# Tuning a minibinder against a MOFRL domain-containing protein

The target is a MOFRL domain-containing protein.

Target sequence: MTGEGRGGRCQELALSFALQVNGLNNLLLLDAGTDGTDGPTDAAGAFADGHTVIRSKRAGIDALNMLLENDSYSFFKEIDDLFITGPTGANVMDIYILLISD

Starting binder: SNYEVIVYVEDGGDAERLKEIGEELGVNISEAAAALQKEQLERFLKENPDASKEEIKDFIRRLAIFWMRVFPWLANQ

This is the structural model for those sequences.
Amino acid sequence: MTGEGRGGRCQELALSFALQVNGLNNLLLLDAGTDGTDGPTDAAGAFADGHTVIRSKRAGIDALNMLLENDSYSFFKEIDDLFITGPTGANVMDIYILLISD
Amino acid sequence: SNYEVIVYVEDGGDAERLKEIGEELGVNISEAAAALQKEQLERFLKENPDASKEEIKDFIRRLAIFWMRVFPWLANQ
Repeated sequence: MTGEGRGGRCQELALSFALQVNGLNNLLLLDAGTDGTDGPTDAAGAFADGHTVIRSKRAGIDALNMLLENDSYSFFKEIDDLFITGPTGANVMDIYILLISD
Repeated sequence: SNYEVIVYVEDGGDAERLKEIGEELGVNISEAAAALQKEQLERFLKENPDASKEEIKDFIRRLAIFWMRVFPWLANQ
């Protein structure tokens, strides 16, 4: 992780995904690590979709700036899309679930 | 509604025991888990064609939590 913000690889990938798919309907991603603590955060990961960036604008936050600052945790917390599970004690896998609908 | 479901699982730092168990059983645990998660989500969507986005997210959340508990348990066997 780089930058001055908070986040982890799953949350950063989710935010990058959200920027890439902004405006596209019918996409939903969950990206989470199995240890329940993505980076130095209390979140396992995050949900992202084609309206994630739109929702963030309505909340007054800048998705690209938060990605560049590596502050994906605050980003997803603000729009209530963090995936919170509590720690599990082992980082066995990262899980990526992508749903595409017509 | 038609859905395409993609599940990918990437080994983390504690995955070595799962790889050993998979070799003993002749299966790739990560691939099997991904396939099972995909099947579980596909079945939910087929059985609940009118599910809202929030209902789908809730199911995905529960599905992910289940597997987050299974993986560490398997790794300690």

Every structure and every effect on binding here comes from computation, with no experiment behind it.

## Step 1

Problem: The binder's Pro72, in helix 3, grazes the target's Thr88, Ala90 and Val92. Would you tag Pro72Ala as better, worse or a tie?

Solution: Better, by prediction, so it becomes the incumbent, the design to beat. Alanine only brushes target Thr88 and Ala90. The likely benefit is a more regular helix, since proline lacks a backbone amide hydrogen.

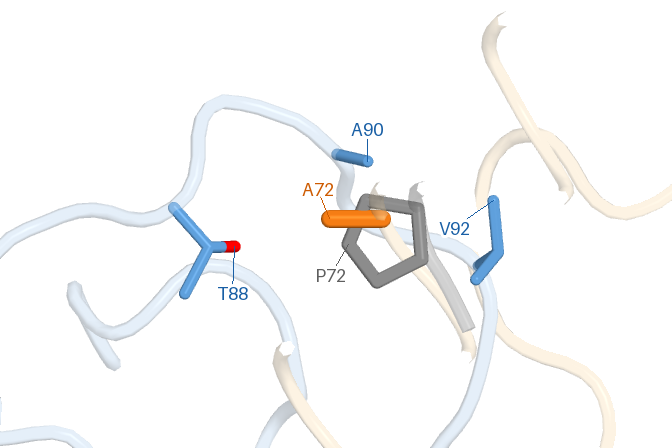
Pro72Ala beside target Thr88, Ala90 and Val92, with the old side chain gray, the new one orange and target residues blue. In every panel, a dashed line is a polar contact in that particular model; the description keeps to bonds found in a majority of the models.

## Step 2

Problem: The binder's strand residue Glu10 hydrogen-bonds to target Tyr96 and pairs backbones with the similarly charged Asp94. Its Ala75, in helix 3, skims target Ala90 and Val92. Would Glu10Ser + Ala75Glu outcompete the incumbent?

Solution: Yes, plausibly it would, and both swaps carry forward. Ser10 keeps the backbone pairing without the repulsion, while Glu75 rests against target Ala90 and Asn91 and hydrogen-bonds to the latter's backbone. Either change could explain the predicted gain.

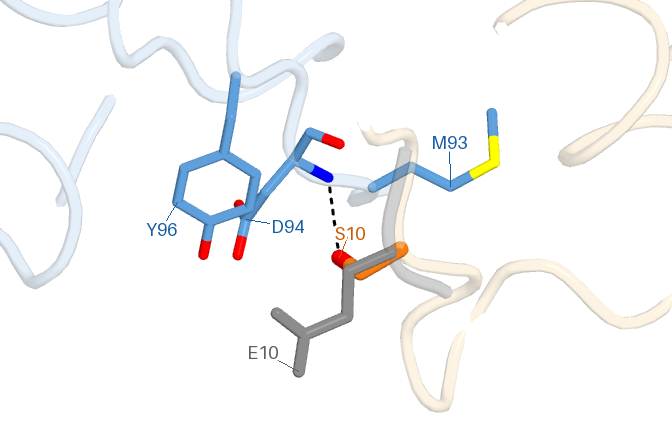
Glu10Ser with target Met93, Asp94 and Tyr96.

## Step 3

Problem: In binder helix 3, Lys53 forms a salt bridge with target Asp49 near the positive Arg55, and Ile65 lies against target Phe83 and Thr85. Does Lys53Arg + Ile65Lys weaken the binder's hold?

Solution: No, the predicted hold is about the same, and the incumbent stays. Arg53 keeps the bridge and adds a hydrogen bond to target Leu27's backbone. Lys65 touches the same partners as isoleucine, probably through its hydrocarbon stem.

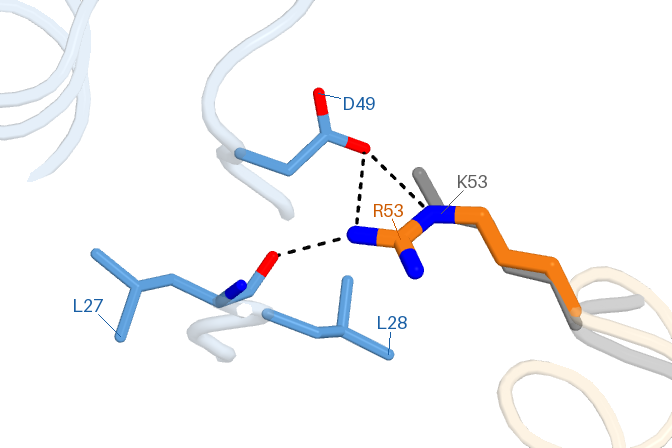
Lys53Arg with target Leu27, Leu28 and Asp49.

## Step 4

Problem: The binder's Lys53 still bridges to target Asp49. Is Lys53Arg alone worse at binding than the incumbent?

Solution: No, it is predicted to be equivalent and is set aside. Arginine leans on Asp49 and preserves the salt bridge, suggesting that either positive side chain serves.

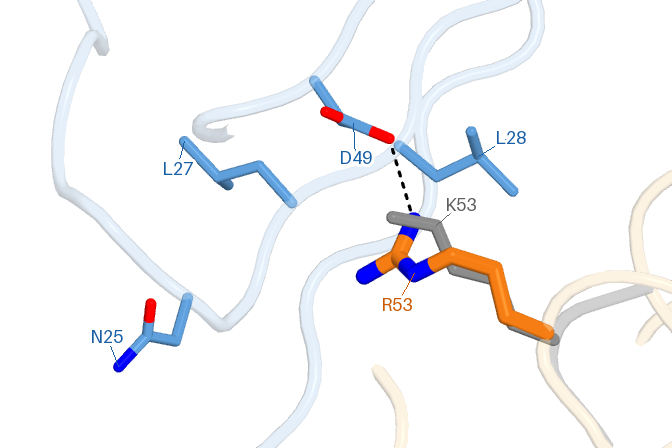
Lys53Arg with target Asn25, Leu27, Leu28 and Asp49.

## Step 5

Problem: The binder's strand residue Tyr8 meets target Tyr96 through both backbone hydrogen bonding and packing. Is Tyr8Leu better, worse or a tie?

Solution: A predicted tie, so tyrosine stays. Leucine keeps both interactions, which suggests the aromatic ring is dispensable.

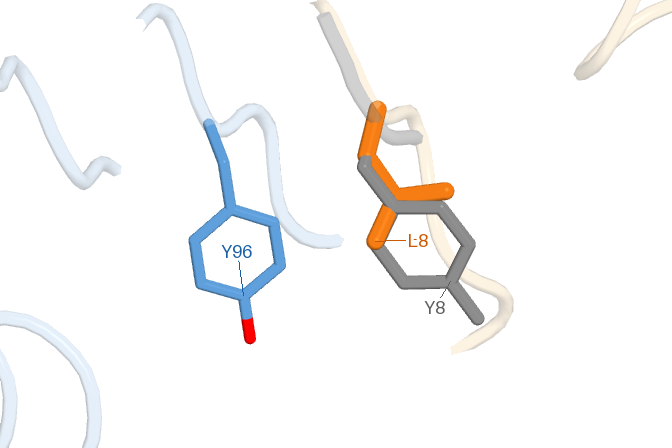
Tyr8Leu beside target Tyr96.

## Step 6

Problem: The binder's Ser10 pairs backbones with target Asp94, and its Ala64, in helix 3, sits against target Phe83. Would Ser10Thr + Ala64Glu outcompete the incumbent?

Solution: No, it is predicted to lose by a wide margin, and the binder docks differently. Thr10 keeps the pairing and touches target Tyr96, but Glu64 finds no stable partner. A larger, charged side chain probably fits poorly against Phe83, though neither swap is tested alone.

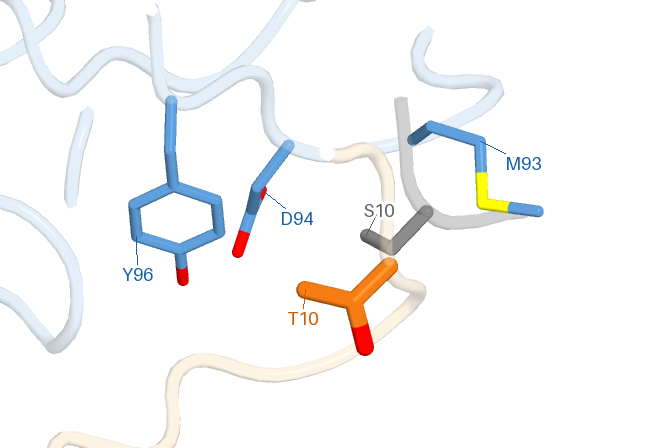
Ser10Thr with target Met93, Asp94 and Tyr96.

## Step 7

Problem: In binder helix 3, Ile56 lightly touches target Leu28 and Leu99. Its neighbour Lys57 lies across target Leu28 and Phe47 and forms a salt bridge with Asp81. Does Ile56Tyr + Lys57Phe loosen the hold?

Solution: Yes, the predicted hold is greatly reduced. No reliable binding arrangement emerges, so new contacts cannot be read. Phenylalanine cannot form the salt bridge, and two added rings may crowd the site.

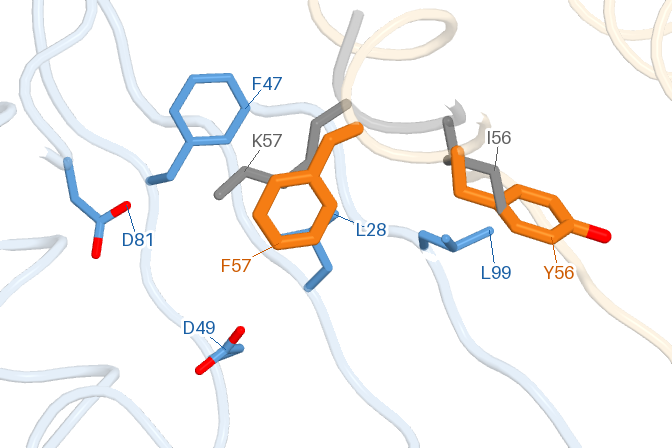
Ile56Tyr + Lys57Phe with target Leu28, Phe47, Asp49, Asp81 and Leu99.

## Step 8

Problem: The binder's Ala72 now rests on the target's loop residues Gly89 and Ala90. Is Ala72Arg worse than the incumbent?

Solution: No, it is computed to be equivalent, and alanine stays. Arginine touches the same pair, and its charge apparently finds nothing useful there.

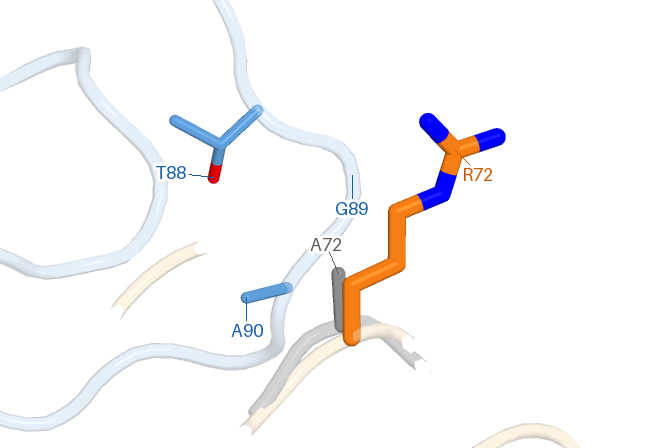
Ala72Arg with target Thr88, Gly89 and Ala90.

## Step 9

Problem: The binder's loop residue Gly12 skims target Val92 and Met93, and its Gln37, in helix 2, grazes target Ile95 and Ile97. Binder Lys53 bridges to target Asp49, while binder Ile65 meets target Phe83 and Thr85. How would you tag Gly12Glu + Gln37Met + Lys53Arg + Ile65Lys: better, worse or tie?

Solution: Better in the prediction, and all four swaps enter the incumbent. Met37 settles against target Ile95, Glu12 has no lasting contact, and Arg53 and Lys65 behave as in step 3. Elsewhere, binder Val5 and Leu41 reach target Leu99, and binder Asp14 pairs backbones with target Val92.

Since the swaps at 53 and 65 tied earlier, the gain probably involves the other two. Methionine suits a hydrophobic partner, but its contribution is not isolated.

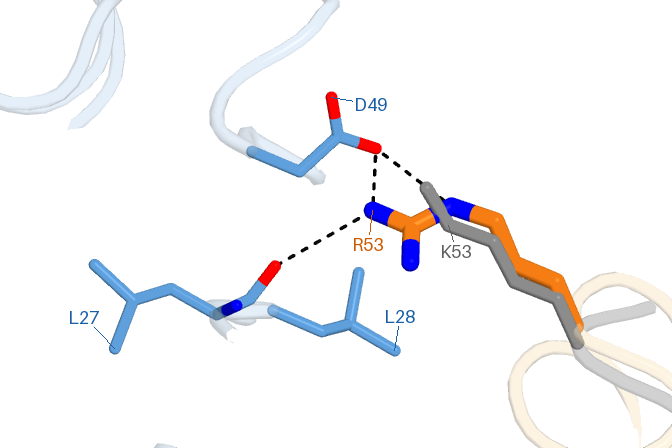
Lys53Arg with target Leu27, Leu28 and Asp49.

## Step 10

Problem: The binder's Arg53 lies against target Asp49, bridges to it and hydrogen-bonds to target Leu27's backbone. Would Arg53Lys outcompete the incumbent?

Solution: Plausibly not; they look evenly matched in the model, so arginine remains. Lysine keeps only the salt bridge, implying that arginine's extra contacts add little.

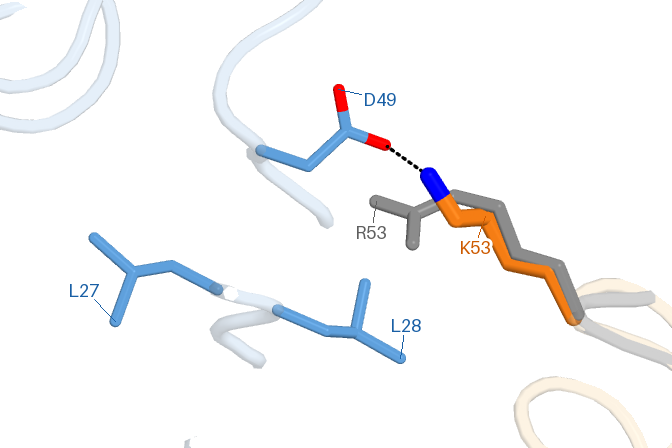
Arg53Lys with target Leu27, Leu28 and Asp49.

## Step 11

Problem: The binder's strand residue Val5 sits against target Leu99, and its loop residue Gly13 brushes target Val92. Does Val5Tyr + Gly13Ala reduce the hold?

Solution: Yes, the predicted hold falls sharply. Tyr5 still meets Leu99, while Ala13 makes no stable contact. The binder's Glu4, Val9 and Asp14 lose their packing with target Ile100, Met93 and Asn91, respectively. The bulky ring may disturb the strand, or the loop may need glycine's flexibility.

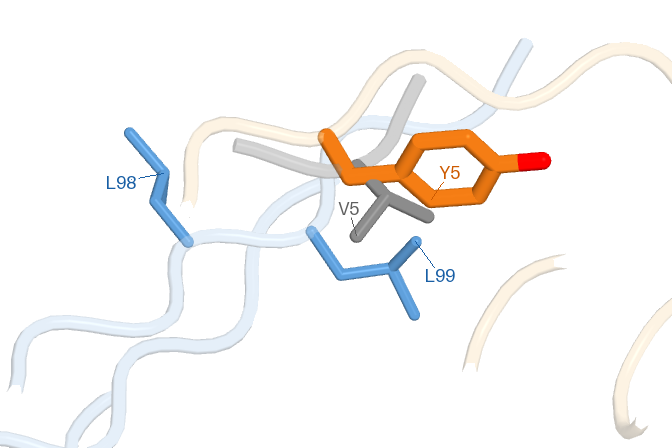
Val5Tyr with target Leu98 and Leu99.

## Step 12

Problem: The binder's Ala72 contacts target Gly89 and Ala90. Is Ala72Phe worse at binding than the incumbent?

Solution: No, the two are predicted to be equivalent, and the swap is dropped. The ring reaches the same two residues, so this loop seems to offer it no pocket.

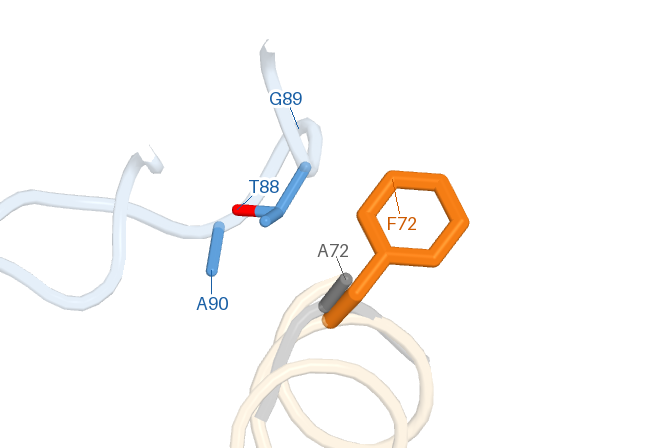
Ala72Phe with target Thr88, Gly89 and Ala90.

## Step 13

Problem: Along the binder's strand, Tyr3 covers target Leu99 and Ser101, while Glu4 and Ile6 pack and pair backbones with target Ile100 and Leu98, respectively. Binder Leu18, in helix 1, touches target Met93. Is Tyr3Asp + Glu4Asp + Ile6Arg + Leu18Phe better, worse or a tie?

Solution: Worse, by prediction. Asp4 and Arg6 keep their backbone bonds but lose their packing. Asp3 still touches target Leu99 and hydrogen-bonds to Ser101, and Phe18 stays on target Met93. Binder Asn2 also loses its backbone bond to target Asp102. Poorer cover of the target's hydrophobic strand is a likely cause, though no single swap can be blamed.

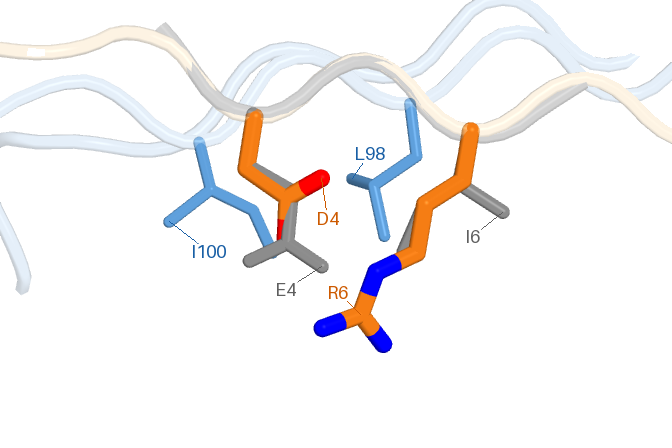
Glu4Asp + Ile6Arg with target Leu98 and Ile100.

## Step 14

Problem: The binder's Ala72 lies beside target Gly89 and Ala90. Would Ala72Ser outcompete the incumbent?

Solution: Plausibly not; the prediction has them level, and alanine is kept. Serine touches Ala90 and hydrogen-bonds to target Thr88's backbone, perhaps merely replacing a bond to water.

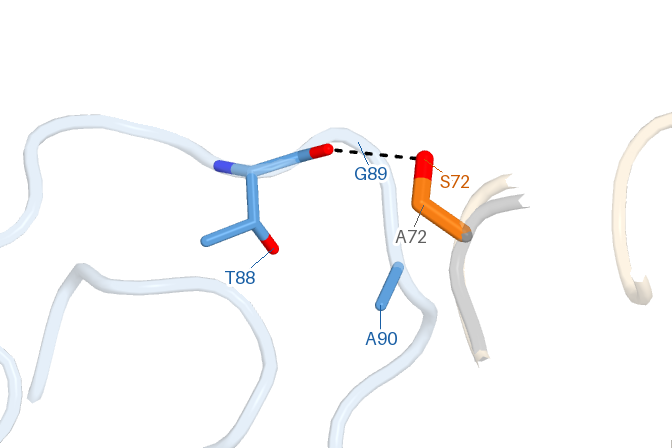
Ala72Ser with target Thr88, Gly89 and Ala90.

## Step 15

Problem: The binder's strand residues Ile6 and Val7 lie against target Leu98 and Ile97, respectively, and its loop residue Asp11 grazes target Met93. Binder Arg53 engages target Asp49 and Leu27. Does Ile6Asp + Val7Glu + Asp11Glu + Arg53Thr weaken the hold?

Solution: Yes, the predicted hold is far weaker. Asp6 retains only its backbone bond, Glu7 presses on hydrophobic Ile97, and neither Glu11 nor Thr53 keeps a steady contact. Acids against nonpolar residues and the lost Asp49 bridge probably outweigh a new salt bridge from binder Glu12 to target Arg9.

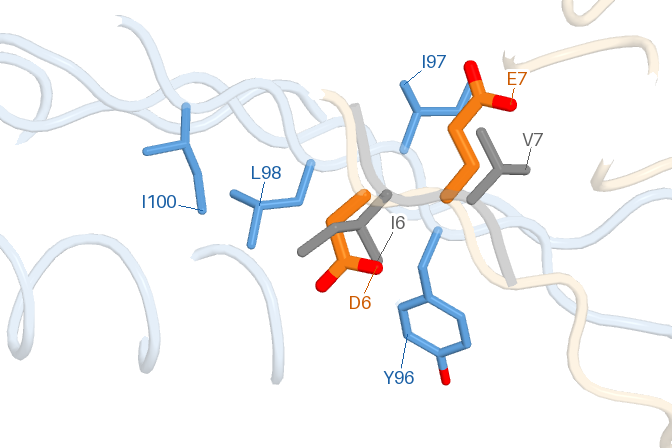
Ile6Asp + Val7Glu with target Tyr96, Ile97, Leu98 and Ile100.

## Step 16

Problem: The binder's Asn76, near the end of helix 3, just reaches target Gly89. Is Asn76Gln worse than the incumbent?

Solution: No, it is modelled as equivalent, and asparagine stays. Glutamine makes no persistent contact, as expected for a position at the fringe.

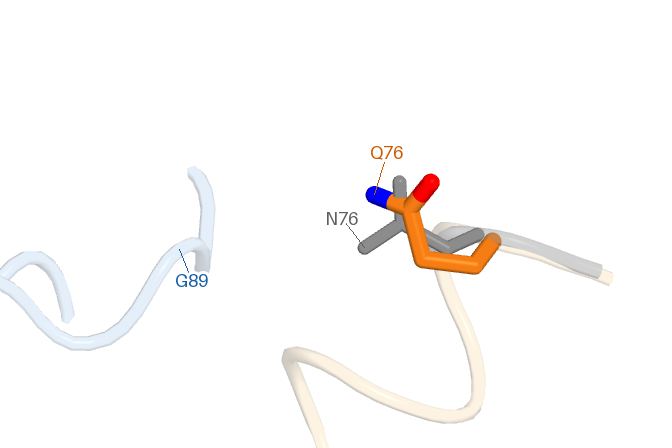
Asn76Gln near target Gly89.

## Step 17

Problem: The binder's Tyr3 covers target Leu99 and Ser101. Its Glu75 rests on target Ala90 and Asn91 and hydrogen-bonds to the latter's backbone. Which tag fits Tyr3Glu + Glu75Lys: better, worse or tie?

Solution: Worse, in the model. Glu3 keeps tyrosine's partners, while Lys75 touches target Ala90 and Val92 and lacks the Asn91 bond. Binder Glu4 and Val5 lose packing on the target's strand, although binder Glu12 gains contacts. The missing hydrogen bond or the acid beside Leu99 could be responsible.

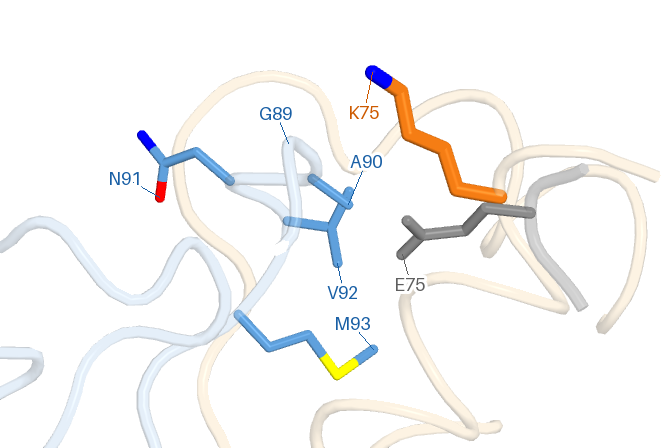
Glu75Lys with target Gly89, Ala90, Asn91, Val92 and Met93.

## Step 18

Problem: The binder's Ala72 sits against target Gly89 and Ala90. Would Ala72Val outcompete the incumbent?

Solution: Plausibly not; their predicted binding is evenly matched, so alanine stays. Valine meets the same residues, again suggesting that side-chain size matters little here.

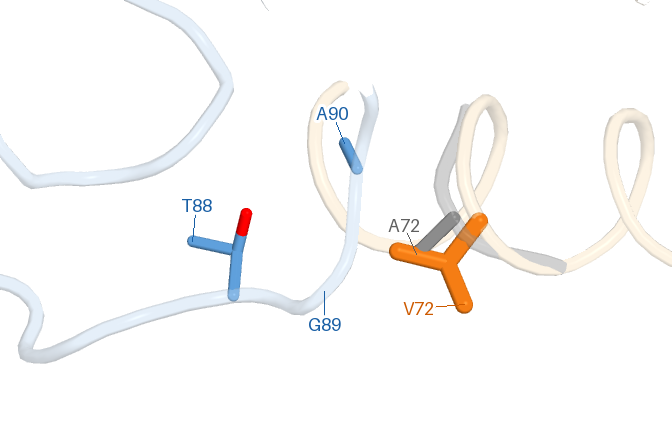
Ala72Val with target Thr88, Gly89 and Ala90.

## What this target wants

The best design is the incumbent from step 9, carrying Glu10Ser + Gly12Glu + Gln37Met + Lys53Arg + Ile65Lys + Pro72Ala + Ala75Glu. It is predicted to bind far better than the start, with a confidently modelled interface.

Final binder: SNYEVIVYVSDEGDAERLKEIGEELGVNISEAAAALMKEQLERFLKENPDASREEIKDFIRRLAKFWMRVFAWLENQ

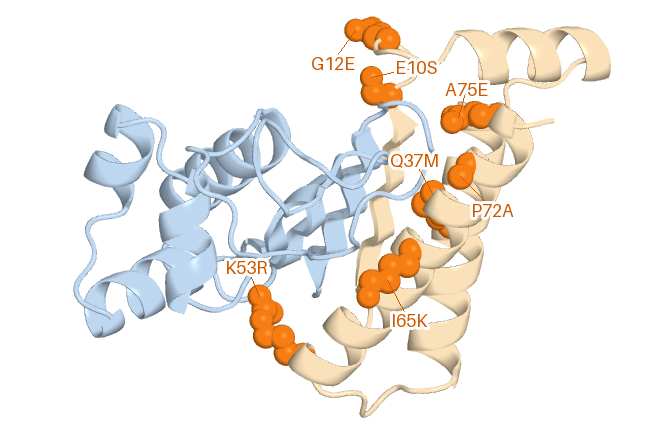
The whole final complex, with the target pale blue, the binder pale orange and side chains that differ from the start as orange spheres.

The predictions favor a binder whose residues 2, 4, 6, 8 and 10 pair backbones with target Asp102, Ile100, Leu98, Tyr96 and Asp94. The target's nonpolar side chains are best covered by the binder's Tyr3 and compact hydrophobic residues at 5, 6, 7 and 9, supported by Leu18, Met37 and Leu41. Binder position 8 accepts tyrosine or leucine, and neutral serine suits position 10.

In binder helix 3, the favored designs have positive side chains at 53 and 57 for target Asp49 and Asp81. Binder Ile60, Arg61 and a small Ala64 cover the patch around target Phe47 and Phe83, while binder Met68 and Phe71 meet target Thr34. Binder Glu75 hydrogen-bonds to target Asn91's backbone. Positions 65, 72 and 76 tolerate change, though proline at 72 is disfavored.

The predictions argue against new charges at binder positions 3, 6, 7 and 64, bulky rings at 5, 56 and 57, and giving up Gly13, Glu75 or either salt bridge. These warnings all come from combined swaps, so each is a suspicion about the individual position.